The bacterial protein TsaE, which helps make a modified base found in many tRNAs, offered a binder a chemically divided surface. On one side lay a helix crowded with acidic side chains, with an isoleucine at its end. Beside it ran a β-strand whose backbone could pair with a strand from a partner. Beyond that came a loop carrying a proline and an exposed phenylalanine, with a few basic residues close by. The problem was to answer charge, greasy surface and open backbone with a single small protein. Structures and effects on binding alike were computed here, and no experiment stands behind them.

Target, TsaE: MRKEEFISHNQAQTEDIGARLAQALTGGEVLALYGGLGAGKTAFTRGLARGLGIARPVTSPTFTLLHQYKGHLALNHFDVYRLSSVEEAEDIGIDEIMQADGVTVIEWPERVEELLDDKTIVVKIEGSGDEPRVLTVLWP

Starting minibinder, 82 residues: EEEDEIVFRLFRFRPLSDDKRRLIFLISDDEDADETSIMLFNFEREGDRFFARFVDDDGDRYVVEIISVEGDRARVTQHKEQ

Predicted complex (target, then binder):
């Protein structure tokens, strides 16, 4: 396990960190994004998408649990905050998508931790409000 | 009394109990299908009808009712409360 730490002072810097990490991805990876509400998980995912060459903006629409973006490597963006059980996650096909060739990013992975394994890339985003963010990446 | 009738593509229908239904919808932005979205709604029985309620990011409350499910299509009504 290899650990990297980054400090981000704004959304643009958080996006840049995501774009940098995308350069190490080859397909099939699962990234678990831990962090509280407003920590910057969606900004990180936007940066990751940009680094993967996805031209469309990443959004976090209300009520969408999965948003799939086509690209050289597909990006599967899960926001499972509203899920009440792992059964609901299985009903939307999360485990099958995690095993496919695209890159999968899961916001609020606490809801589905039993589906994660030791190959999961862990990204922790700490900080709130006007504070800088500390991003910790744990590589398998 | 404004109601919008919507037809969604149905990915999965789960009759969880006599009083609860879970519907999972597939939504695409356009015909090219460069983007695909999935929504999951848990409907609850109120009398002989099934409703799901939710609140959007602006705080607006919505009610969705199942009208019919036929094959891979679900017809629903959606309206904003108050």
């Amino acid at each position: 396990m290899r650990k990297e730490e980054f400090i981000s002072h704004n959304q643009a810097q958080t996006e840049d960190i995501g774009a940098r990490l995308a350069q190490a991805l080859t397909g099939g990876e699962v990234l678990a994004l831990y962090g509280g509400l407003g920590a910057g998980k969606t900004a990180f995912t936007r940066g990751l998408a940009r680094g993967l060459g996805i031209a469309r903006p990443v959004t976090s629409p209300t009520f969408t649990l999965l948003h799939q973006y086509k690209g050289h490597l597909a990006l599967n963006h899960f926001d499972v905050y509203r899920l009440s059980s792992v059964e609901e996650a299985e009903d939307i096909g999360i485990d099958e998508i995690m095993q496919a060739d695209g890159v999968t990013v899961i916001e609020w992975p606490e809801r589905v931790e039993e589906l994660l394994d030791d190959k999961t890339i862990v990204v922790k985003i700490e900080g709130s409000g006007d504070e800088p963010r500390v991003l910790t990446v744990l590589w398998p | 009394e404004e109601e919008d009738e919507i037809v969604f593509r149905l990915f999965r229908f789960r009759p969880l109990s006599d009083d609860k239904r879970r519907l999972i919808f597939l939504i695409s932005d356009d015909e090219d299908a460069d983007e695909t979205s999935i929504m999951l709604f848990n409907f609850e029985r109120e009398g002989d009808r099934f409703f799901a309620r939710f609140v959007d990011d602006d705080g607006d409350r919505y009610v969705v009712e199942i009208i019919s499910v036929e094959g891979d299509r679900a017809r629903v009504t959606q309206h904003k409360e108050q």

In the starting model, the binder's R14 and R22 faced the target's acidic helix (E87, E88, D91). Binder strand 3, residues 35 to 42, ran along target strand 65 to 69, and the binder's M39 and F54 met F63 of the target loop. This was the first parent.

### Positions 24 and 38

The first design carried two swaps: I to V at position 24 and I to T at position 38. I24, on strand 2, had touched the target's D91 and I92. I38, on strand 3, had paired through its backbone with L65 and L66 while its side chain lay on L66 and I92.

Predicted affinity rose, and this design became the parent. V24 and T38 kept all of those contacts. Elsewhere R12 gained a hydrogen bond to the backbone of E90, and E35 lost one to H67. The contacts do not clearly explain the gain, nor which swap mattered.

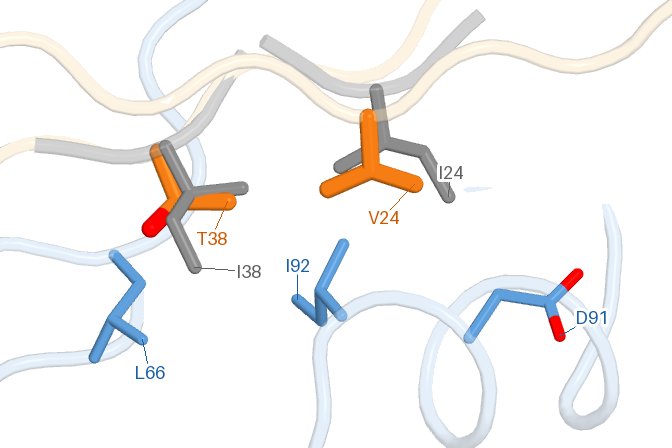
Close-up of I24V and I38T near target residues L66, D91 and I92, with the old side chains in gray, the new ones in orange and the target in blue. Dashes in these pictures mark polar contacts in a single prediction; the text counts only contacts that most of the models share.

### Positions 35 and 54

Next came E to N at position 35 and F to L at position 54. E35, on strand 3, had rested on the target's Y69; F54, on strand 4, had rested on F63.

The pair came out ahead of the parent in the prediction and replaced it. N35 stayed on Y69 and its side chain added a hydrogen bond to the backbone of K70, while L54 still covered F63. R22, D34 and Y62 also gained contacts, with E88, K70 and F63 respectively. The new hydrogen bond may have helped, but the two swaps were not separated.

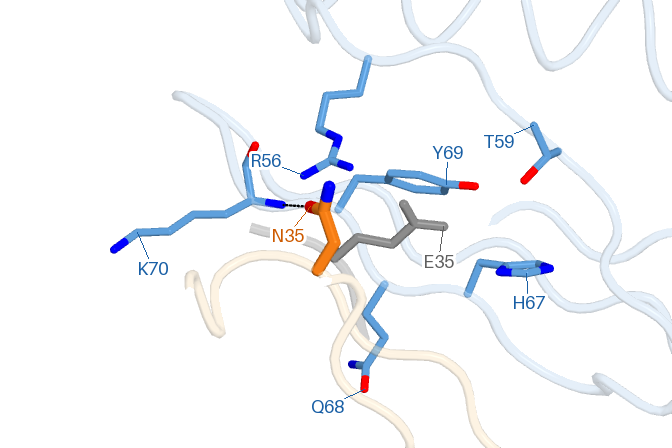
Close-up of E35N beside target residues H67, Y69 and K70.

### Positions 12 and 55

This design combined R to K at position 12 with V to E at position 55. The side chain of R12, on strand 1, had hydrogen-bonded to the backbone of E90 and D91 and lain against D91. V55, on strand 4, had used its own backbone to hydrogen-bond with R82.

Predicted affinity was essentially unchanged, and the parent stayed. K12 gave up the backbone hydrogen bonds but formed a salt bridge with D91, and E55 kept its backbone link. Retaining a positive charge at position 12 probably accounts for the tolerance there.

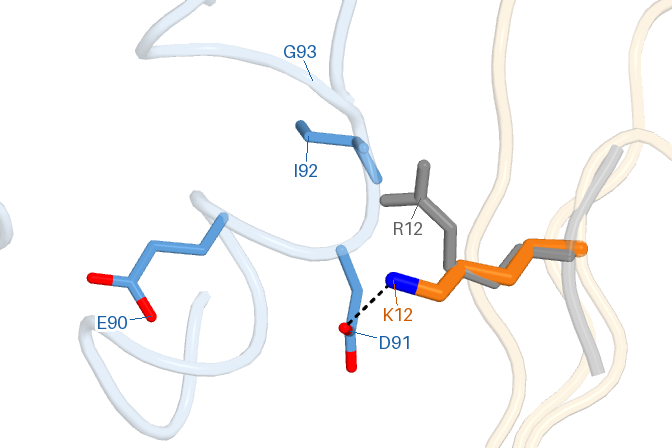
Close-up of R12K beside target residues E90, D91 and I92.

### Positions 22 and 24

Two neighbors in strand 2 changed together: R to Y at position 22 and V to K at position 24. R22 had formed salt bridges with E87, E88 and D91, and V24 had touched D91 and I92.

The design was expected to hurt binding badly, so the parent was kept. The binder was no longer placed reliably on the target, so no new contacts can be read. Tyrosine lacks the positive charge that had faced three acids, a likely part of the loss, though K24 may have contributed.

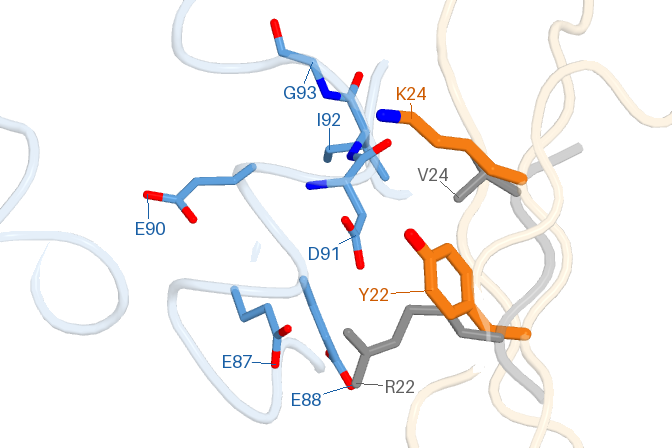
Close-up of R22Y and V24K laid onto the earlier design's pose, near target residues E87, E88, D91 and I92.

### Positions 12 and 40

Here R went to A at position 12 and L to F at position 40. R12 had held D91 and the backbone of E90 and D91; L40, on strand 3, had sat against E88 and I92.

Predicted affinity fell steeply, and the parent stood. Again the model gave no dependable placement to interpret. Alanine offers neither charge nor hydrogen bond, and phenylalanine is bulkier than leucine; either change could be to blame.

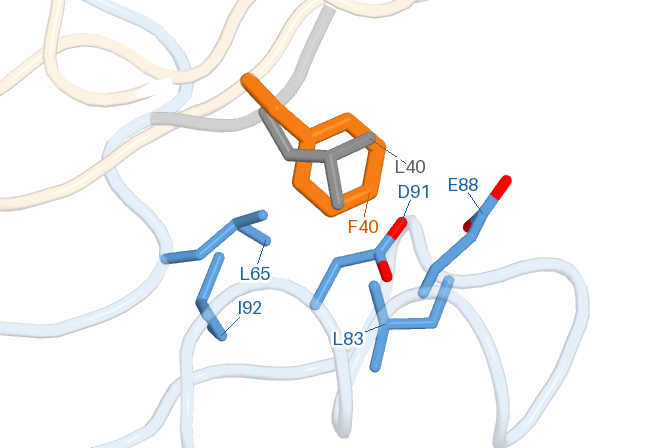
Close-up of L40F near target residues L65, E88 and I92.

### Positions 22, 35, 37 and 55

Four swaps came together: R to H at position 22, N to T at 35, S to K at 37 and V to L at 55. R22 had bridged E87, E88 and D91, N35 had touched Y69 and the backbone of K70, S37 had hydrogen-bonded to H67, and V55 had held R82 through its backbone.

The design ranked far lower in the prediction and was set aside. H22 held no lasting contact with the target. T35 kept Y69 but lost K70, K37 lay on T64 and H67, and L55 kept its backbone bond. V24 also came away from D91 and I92. Histidine is shorter than arginine and often uncharged, which may explain the lost grip on the acids.

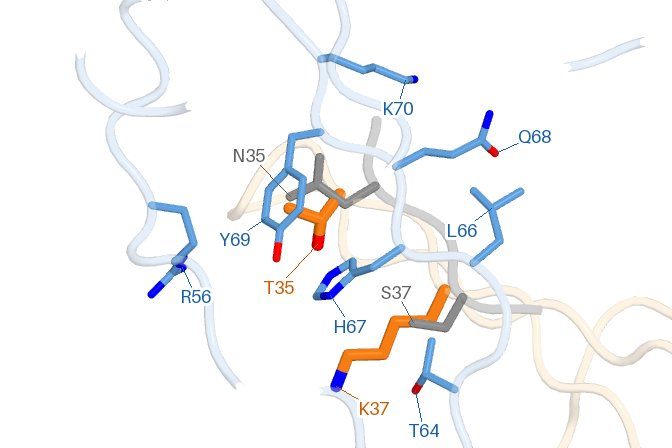
Close-up of N35T and S37K near target residues T64, H67, Y69 and K70.

### Positions 39 and 56

M became K at position 39, and D became E at position 56. Both old side chains had rested on the target's F63.

Binding was predicted to weaken, and the parent remained. Yet contacts were added: K39 stayed on F63 and hydrogen-bonded to the backbone of T62, while E56 touched F63 and T62 and hydrogen-bonded to T62. A charged lysine may suit the phenylalanine less well than methionine did, but the contacts alone do not show a loss.

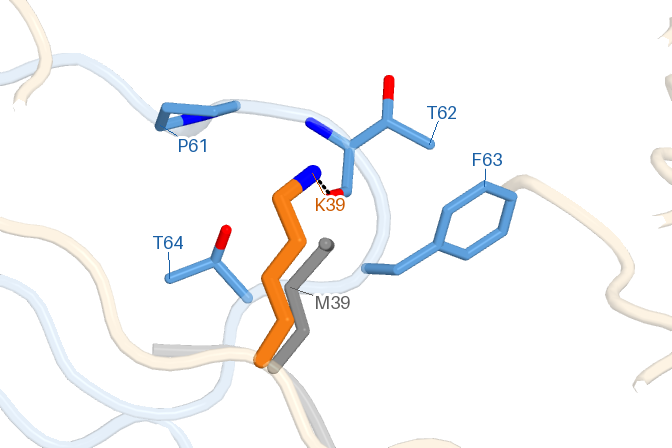
Close-up of M39K beside target residues T62 and F63.

### Positions 30 and 41

This design had D to S at position 30 and F to L at position 41. D30, in a loop, had formed a salt bridge with the target's R56, whereas F41 had made only marginal contact with F63.

The prediction put the design level with the parent, which was kept. Neither S30 nor L41 held a lasting contact, and R22 lost its bridge to E87. The D30 salt bridge was therefore probably worth little in the model.

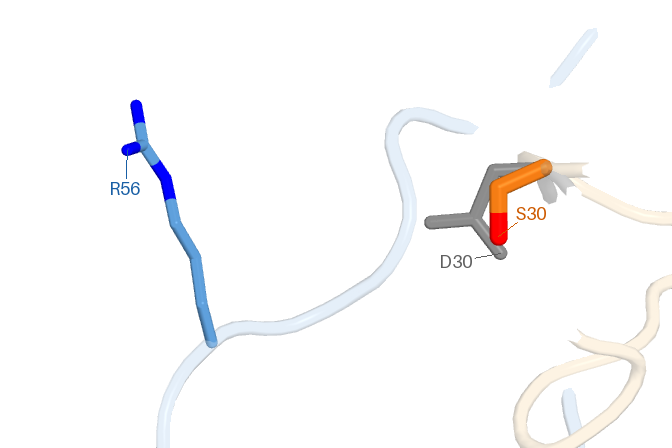
Close-up of D30S near target residue R56.

### Positions 40 and 54

Two leucines were cut back: L to V at position 40 and L to A at position 54. L40 had touched E88 and I92, and L54 had covered F63.

Predicted affinity dropped sharply, leaving the parent in place. The binder's placement was too uncertain to assign contacts. Both swaps removed nonpolar bulk, a plausible cause, though their shares cannot be divided.

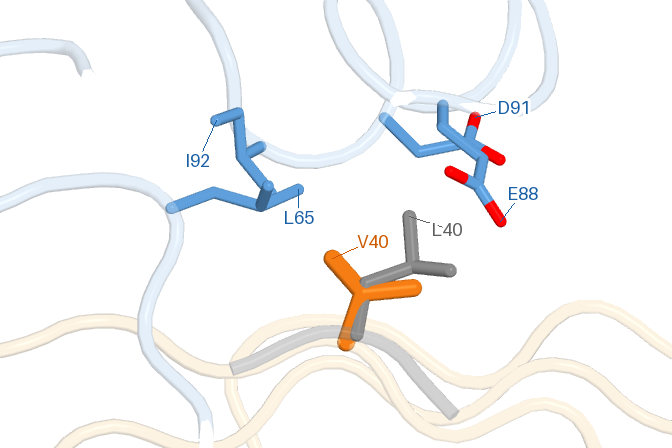
Close-up of L40V near target residues L65, E88 and I92.

### Positions 35 and 56

N went to E at position 35 and D to Q at position 56. N35 had touched Y69 and hydrogen-bonded to the backbone of K70; D56 had rested on F63.

The design came out behind in the prediction, so the parent held. E35 formed a salt bridge with R56 and kept Y69, and Q56 reached both T62 and F63, but D34 lost its contact with K70. These contacts do not account convincingly for the decline.

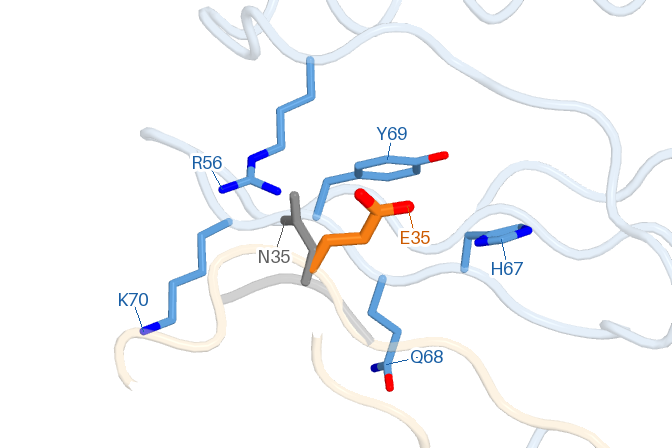
Close-up of N35E beside target residues R56, Y69 and K70.

### Positions 22, 40, 54 and 56

The swaps were R to Q at position 22, L to F at 40, L to Y at 54 and D to E at 56. The old residues had, in turn, bridged E87, E88 and D91; touched E88 and I92; covered F63; and also rested on F63.

The model expected a severe loss of affinity, and the parent was retained. No trustworthy set of contacts emerged. Glutamine is neutral, so lost attraction to the acidic helix is one likely factor among four swaps.

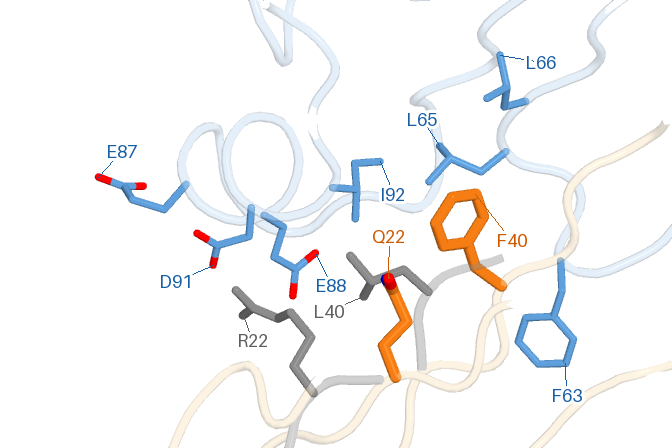
Close-up of R22Q and L40F near target residues E87, E88, D91 and I92.

### Positions 24, 40, 41 and 62

V became I at position 24, L became F at 40, F became Y at 41 and Y became R at 62. V24 had touched D91 and I92, L40 had touched E88 and I92, F41 had barely met F63, and Y62, on strand 5, had lain on F63.

This design ranked well below the parent in the prediction and was not carried forward. I24 kept both contacts. F40 touched L65 and E88 but not I92, while Y41 and R62 held nothing steadily, and R12 came away from D91. The larger ring at position 40 may have fitted poorly beside I92.

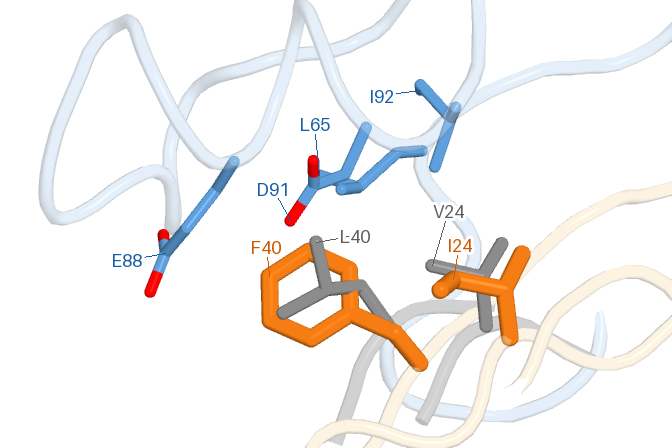
Close-up of V24I and L40F near target residues L65, E88, D91 and I92.

### Positions 35 and 36

N to E at position 35 was joined by T to V at position 36. N35 had touched Y69 and the backbone of K70. T36 had paired with Q68 through its backbone and made a further hydrogen bond to Q68.

The prediction showed no real change, and the parent stayed. E35 bridged R56, hydrogen-bonded to H67 and lay on H67 and Y69. V36 kept only the backbone pairing, while R22 lost its bridge to E87 and D34 its contact with K70. Gains and losses may simply have balanced.

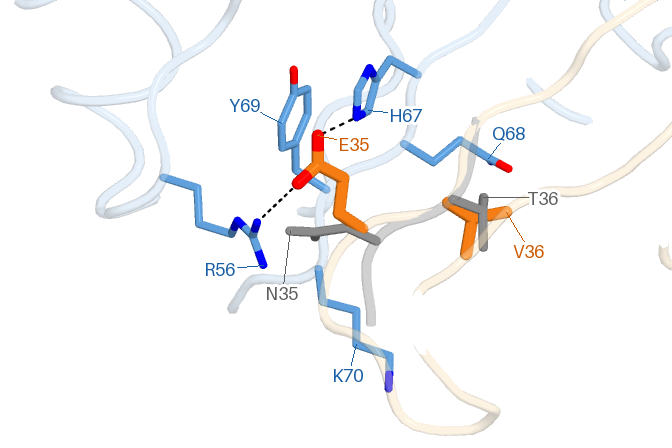
Close-up of N35E and T36V near target residues R56, H67, Q68 and Y69.

### Positions 40 and 55

L to V at position 40 was combined with V to G at position 55. L40 had touched E88 and I92, and V55 had hydrogen-bonded to R82 through its backbone.

Predicted affinity fell by a wide margin, and the parent was kept. V40 met L65 and E88 but no longer I92; G55 lost its hydrogen bond, and D56 came off F63. Valine's smaller side chain may have left I92 poorly covered, though G55 could also have contributed.

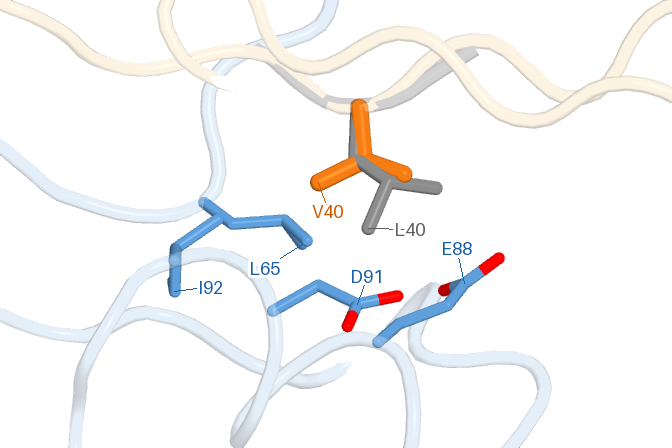
Close-up of L40V near target residues L65, E88 and I92.

### Positions 14 and 38

Serine entered twice, as R to S at position 14 and T to S at position 38. R14, on strand 1, had formed a salt bridge with D91. T38 had paired with L65 and L66 through its backbone and touched L66 and I92.

The pair was expected to hurt, and the parent remained. S14 scarcely reached D91. S38 kept its pairing and L66 but lost I92, and R22 lost its bridge to E87. The missing charge at position 14 is a likely contributor.

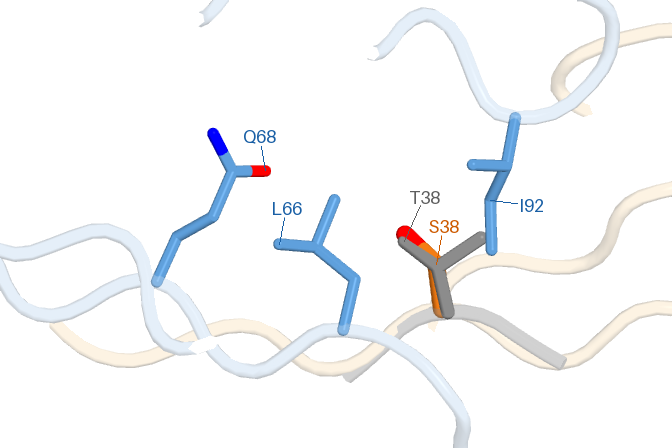
Close-up of T38S near target residues L66 and I92.

### Positions 12, 29, 34 and 37

This design held R to K at position 12, D to H at 29, D to E at 34 and S to W at 37. R12 had held D91 and the backbone of E90 and D91. D29 had made no steady contact, D34 had paired with K70 through its backbone and formed a salt bridge with it, and S37 had hydrogen-bonded to H67.

Predicted affinity rose, and this design became the new parent. W37 spread over V58, S60, P61, T64 and H67 and hydrogen-bonded to S60. K12 bridged D91, H29 remained without contact, and E34 kept only its backbone pairing. N35 moved from Y69 to H67, and M39 reached P61. Tryptophan's large aromatic surface probably helped, though four swaps share the result.

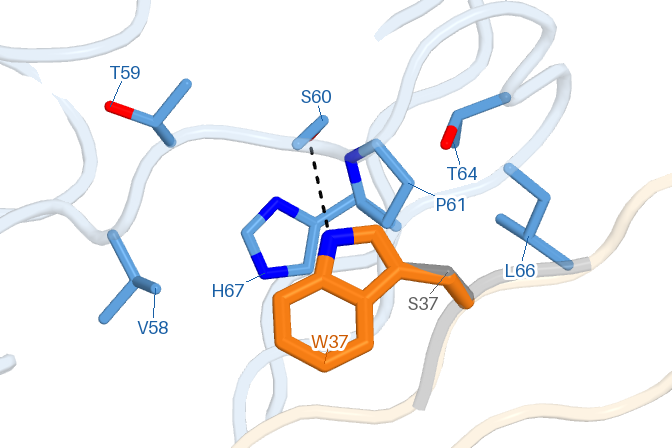
Close-up of S37W among target residues V58, S60, P61, T64 and H67.

### Positions 12, 24, 35 and 40

K went to H at position 12, V to Q at 24, N to L at 35 and L to K at 40. K12 had bridged D91, V24 had touched D91 and I92, N35 had touched V58 and H67 with a hydrogen bond to H67, and L40 had touched E88 and I92.

The design fell far behind in the prediction, so the parent was unchanged. Its placement was too unsure for contacts to be assigned. Two nonpolar residues beside I92 had become polar or charged, a mismatch that may have contributed.

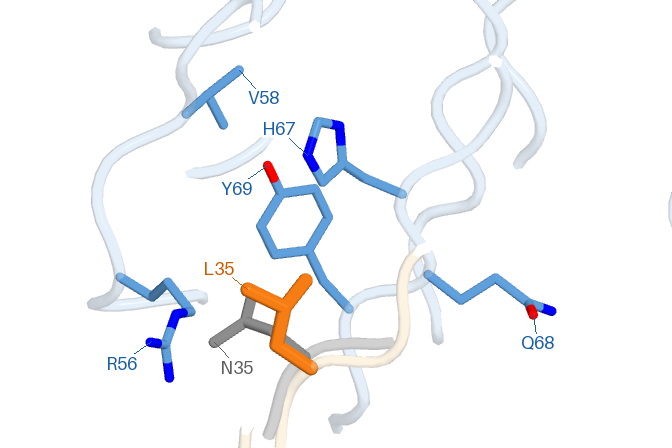
Close-up of N35L near target residues V58, H67 and Y69.

### Positions 6 and 37

I to Y at position 6 accompanied W to S at position 37. I6, on strand 1, had made no steady contact; W37 had covered V58, S60, P61, T64 and H67.

The design ranked lower in the prediction, and the parent stayed. Y6 also made no steady contact. S37 kept only a hydrogen bond to S60, and N35 lost V58 and H67. The lost aromatic surface is the likeliest reason, since position 6 lay outside the contacts in both models.

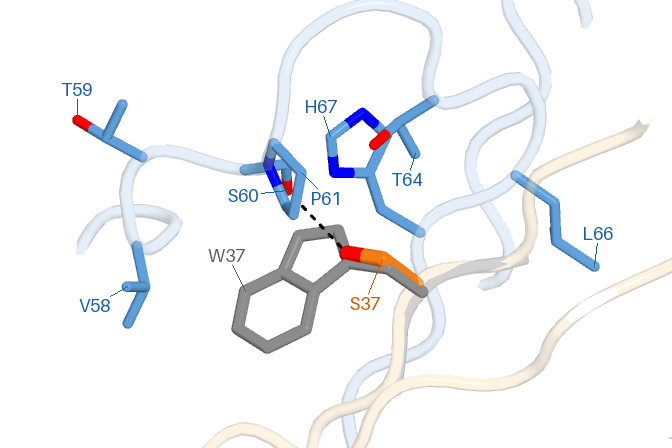
Close-up of W37S among target residues V58, S60, P61, T64 and H67.

### Positions 57 and 58

The swaps were D to E at position 57 and D to R at position 58. D57, in a loop, had formed a salt bridge with the target's R82; its neighbor D58 had made no steady contact.

Predicted affinity held steady, and the parent was not replaced. Neither E57 nor R58 kept a lasting contact. The bridge to R82 was thus probably a minor contributor in the model.

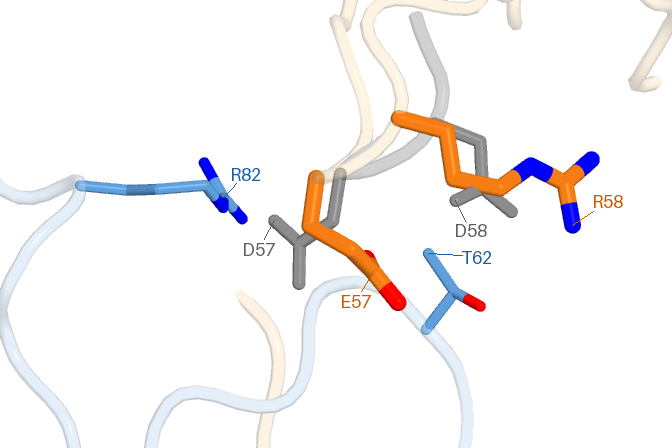
Close-up of D57E and D58R near target residues T62 and R82.

### What this site asks of a binder

The best design overall was the one that introduced W37. It differed from the start by eight swaps, I24V, I38T, E35N, F54L, R12K, D29H, D34E and S37W, and its predicted affinity was far higher.

Final design: EEEDEIVFRLFKFRPLSDDKRRLVFLISHDEDAENTWTMLFNFEREGDRFFARLVDDDGDRYVVEIISVEGDRARVTQHKEQ

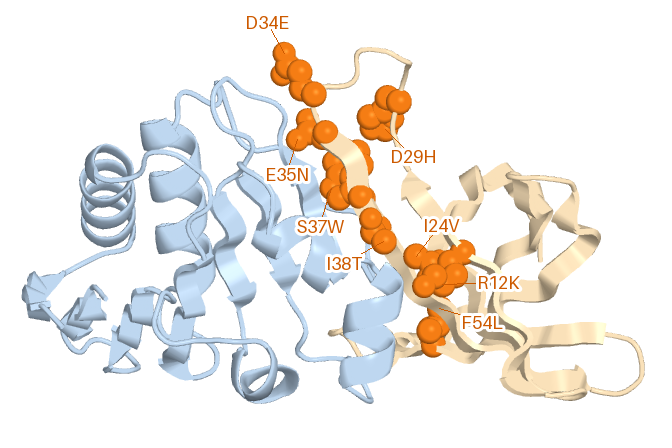
The whole final complex, with the target in pale blue, the binder in pale orange and the side chains that differ from the start shown as orange spheres.

Against the acidic helix, the predictions favor positive charge on the binder. R22 faced E87, E88 and D91, and designs with Y, H or Q there all fell far behind, though never with that swap alone. Position 12 accepted R or K, while A and H appeared only in designs that fared much worse. R14 also bridged D91, and its change to S accompanied a plain loss.

Beside I92, the predictions favor nonpolar side chains of the right size. L40 looked the least replaceable: every design with F, V or K there dropped sharply, although other swaps were always present. At position 24, V served well, and K and Q came only with large losses. T38 kept contact with I92 while its backbone paired with the target strand, as did that of T36, which V could replace without predicted cost.

Over the loop, a broad aromatic side chain at position 37 is the best-supported choice. W arrived with a gain, and its return to S came with a loss, each time in company. Leucine at position 54 suited F63, whereas A and Y there occurred only in designs that also altered L40. M39 is better left nonpolar, with some doubt, since K was tried only alongside a change at position 56. Position 35 is less settled: N was in the best design, but E was neutral in one pairing and worse in another.

The salt bridges from D30 to R56 and from D57 to R82 could go without predicted cost. The predictions therefore favor placing arginine or lysine against the acids, leucine and valine beside I92, and tryptophan over the loop. They advise against neutralizing position 22, resizing position 40, or counting on extra polar contacts at the rim to make up for either.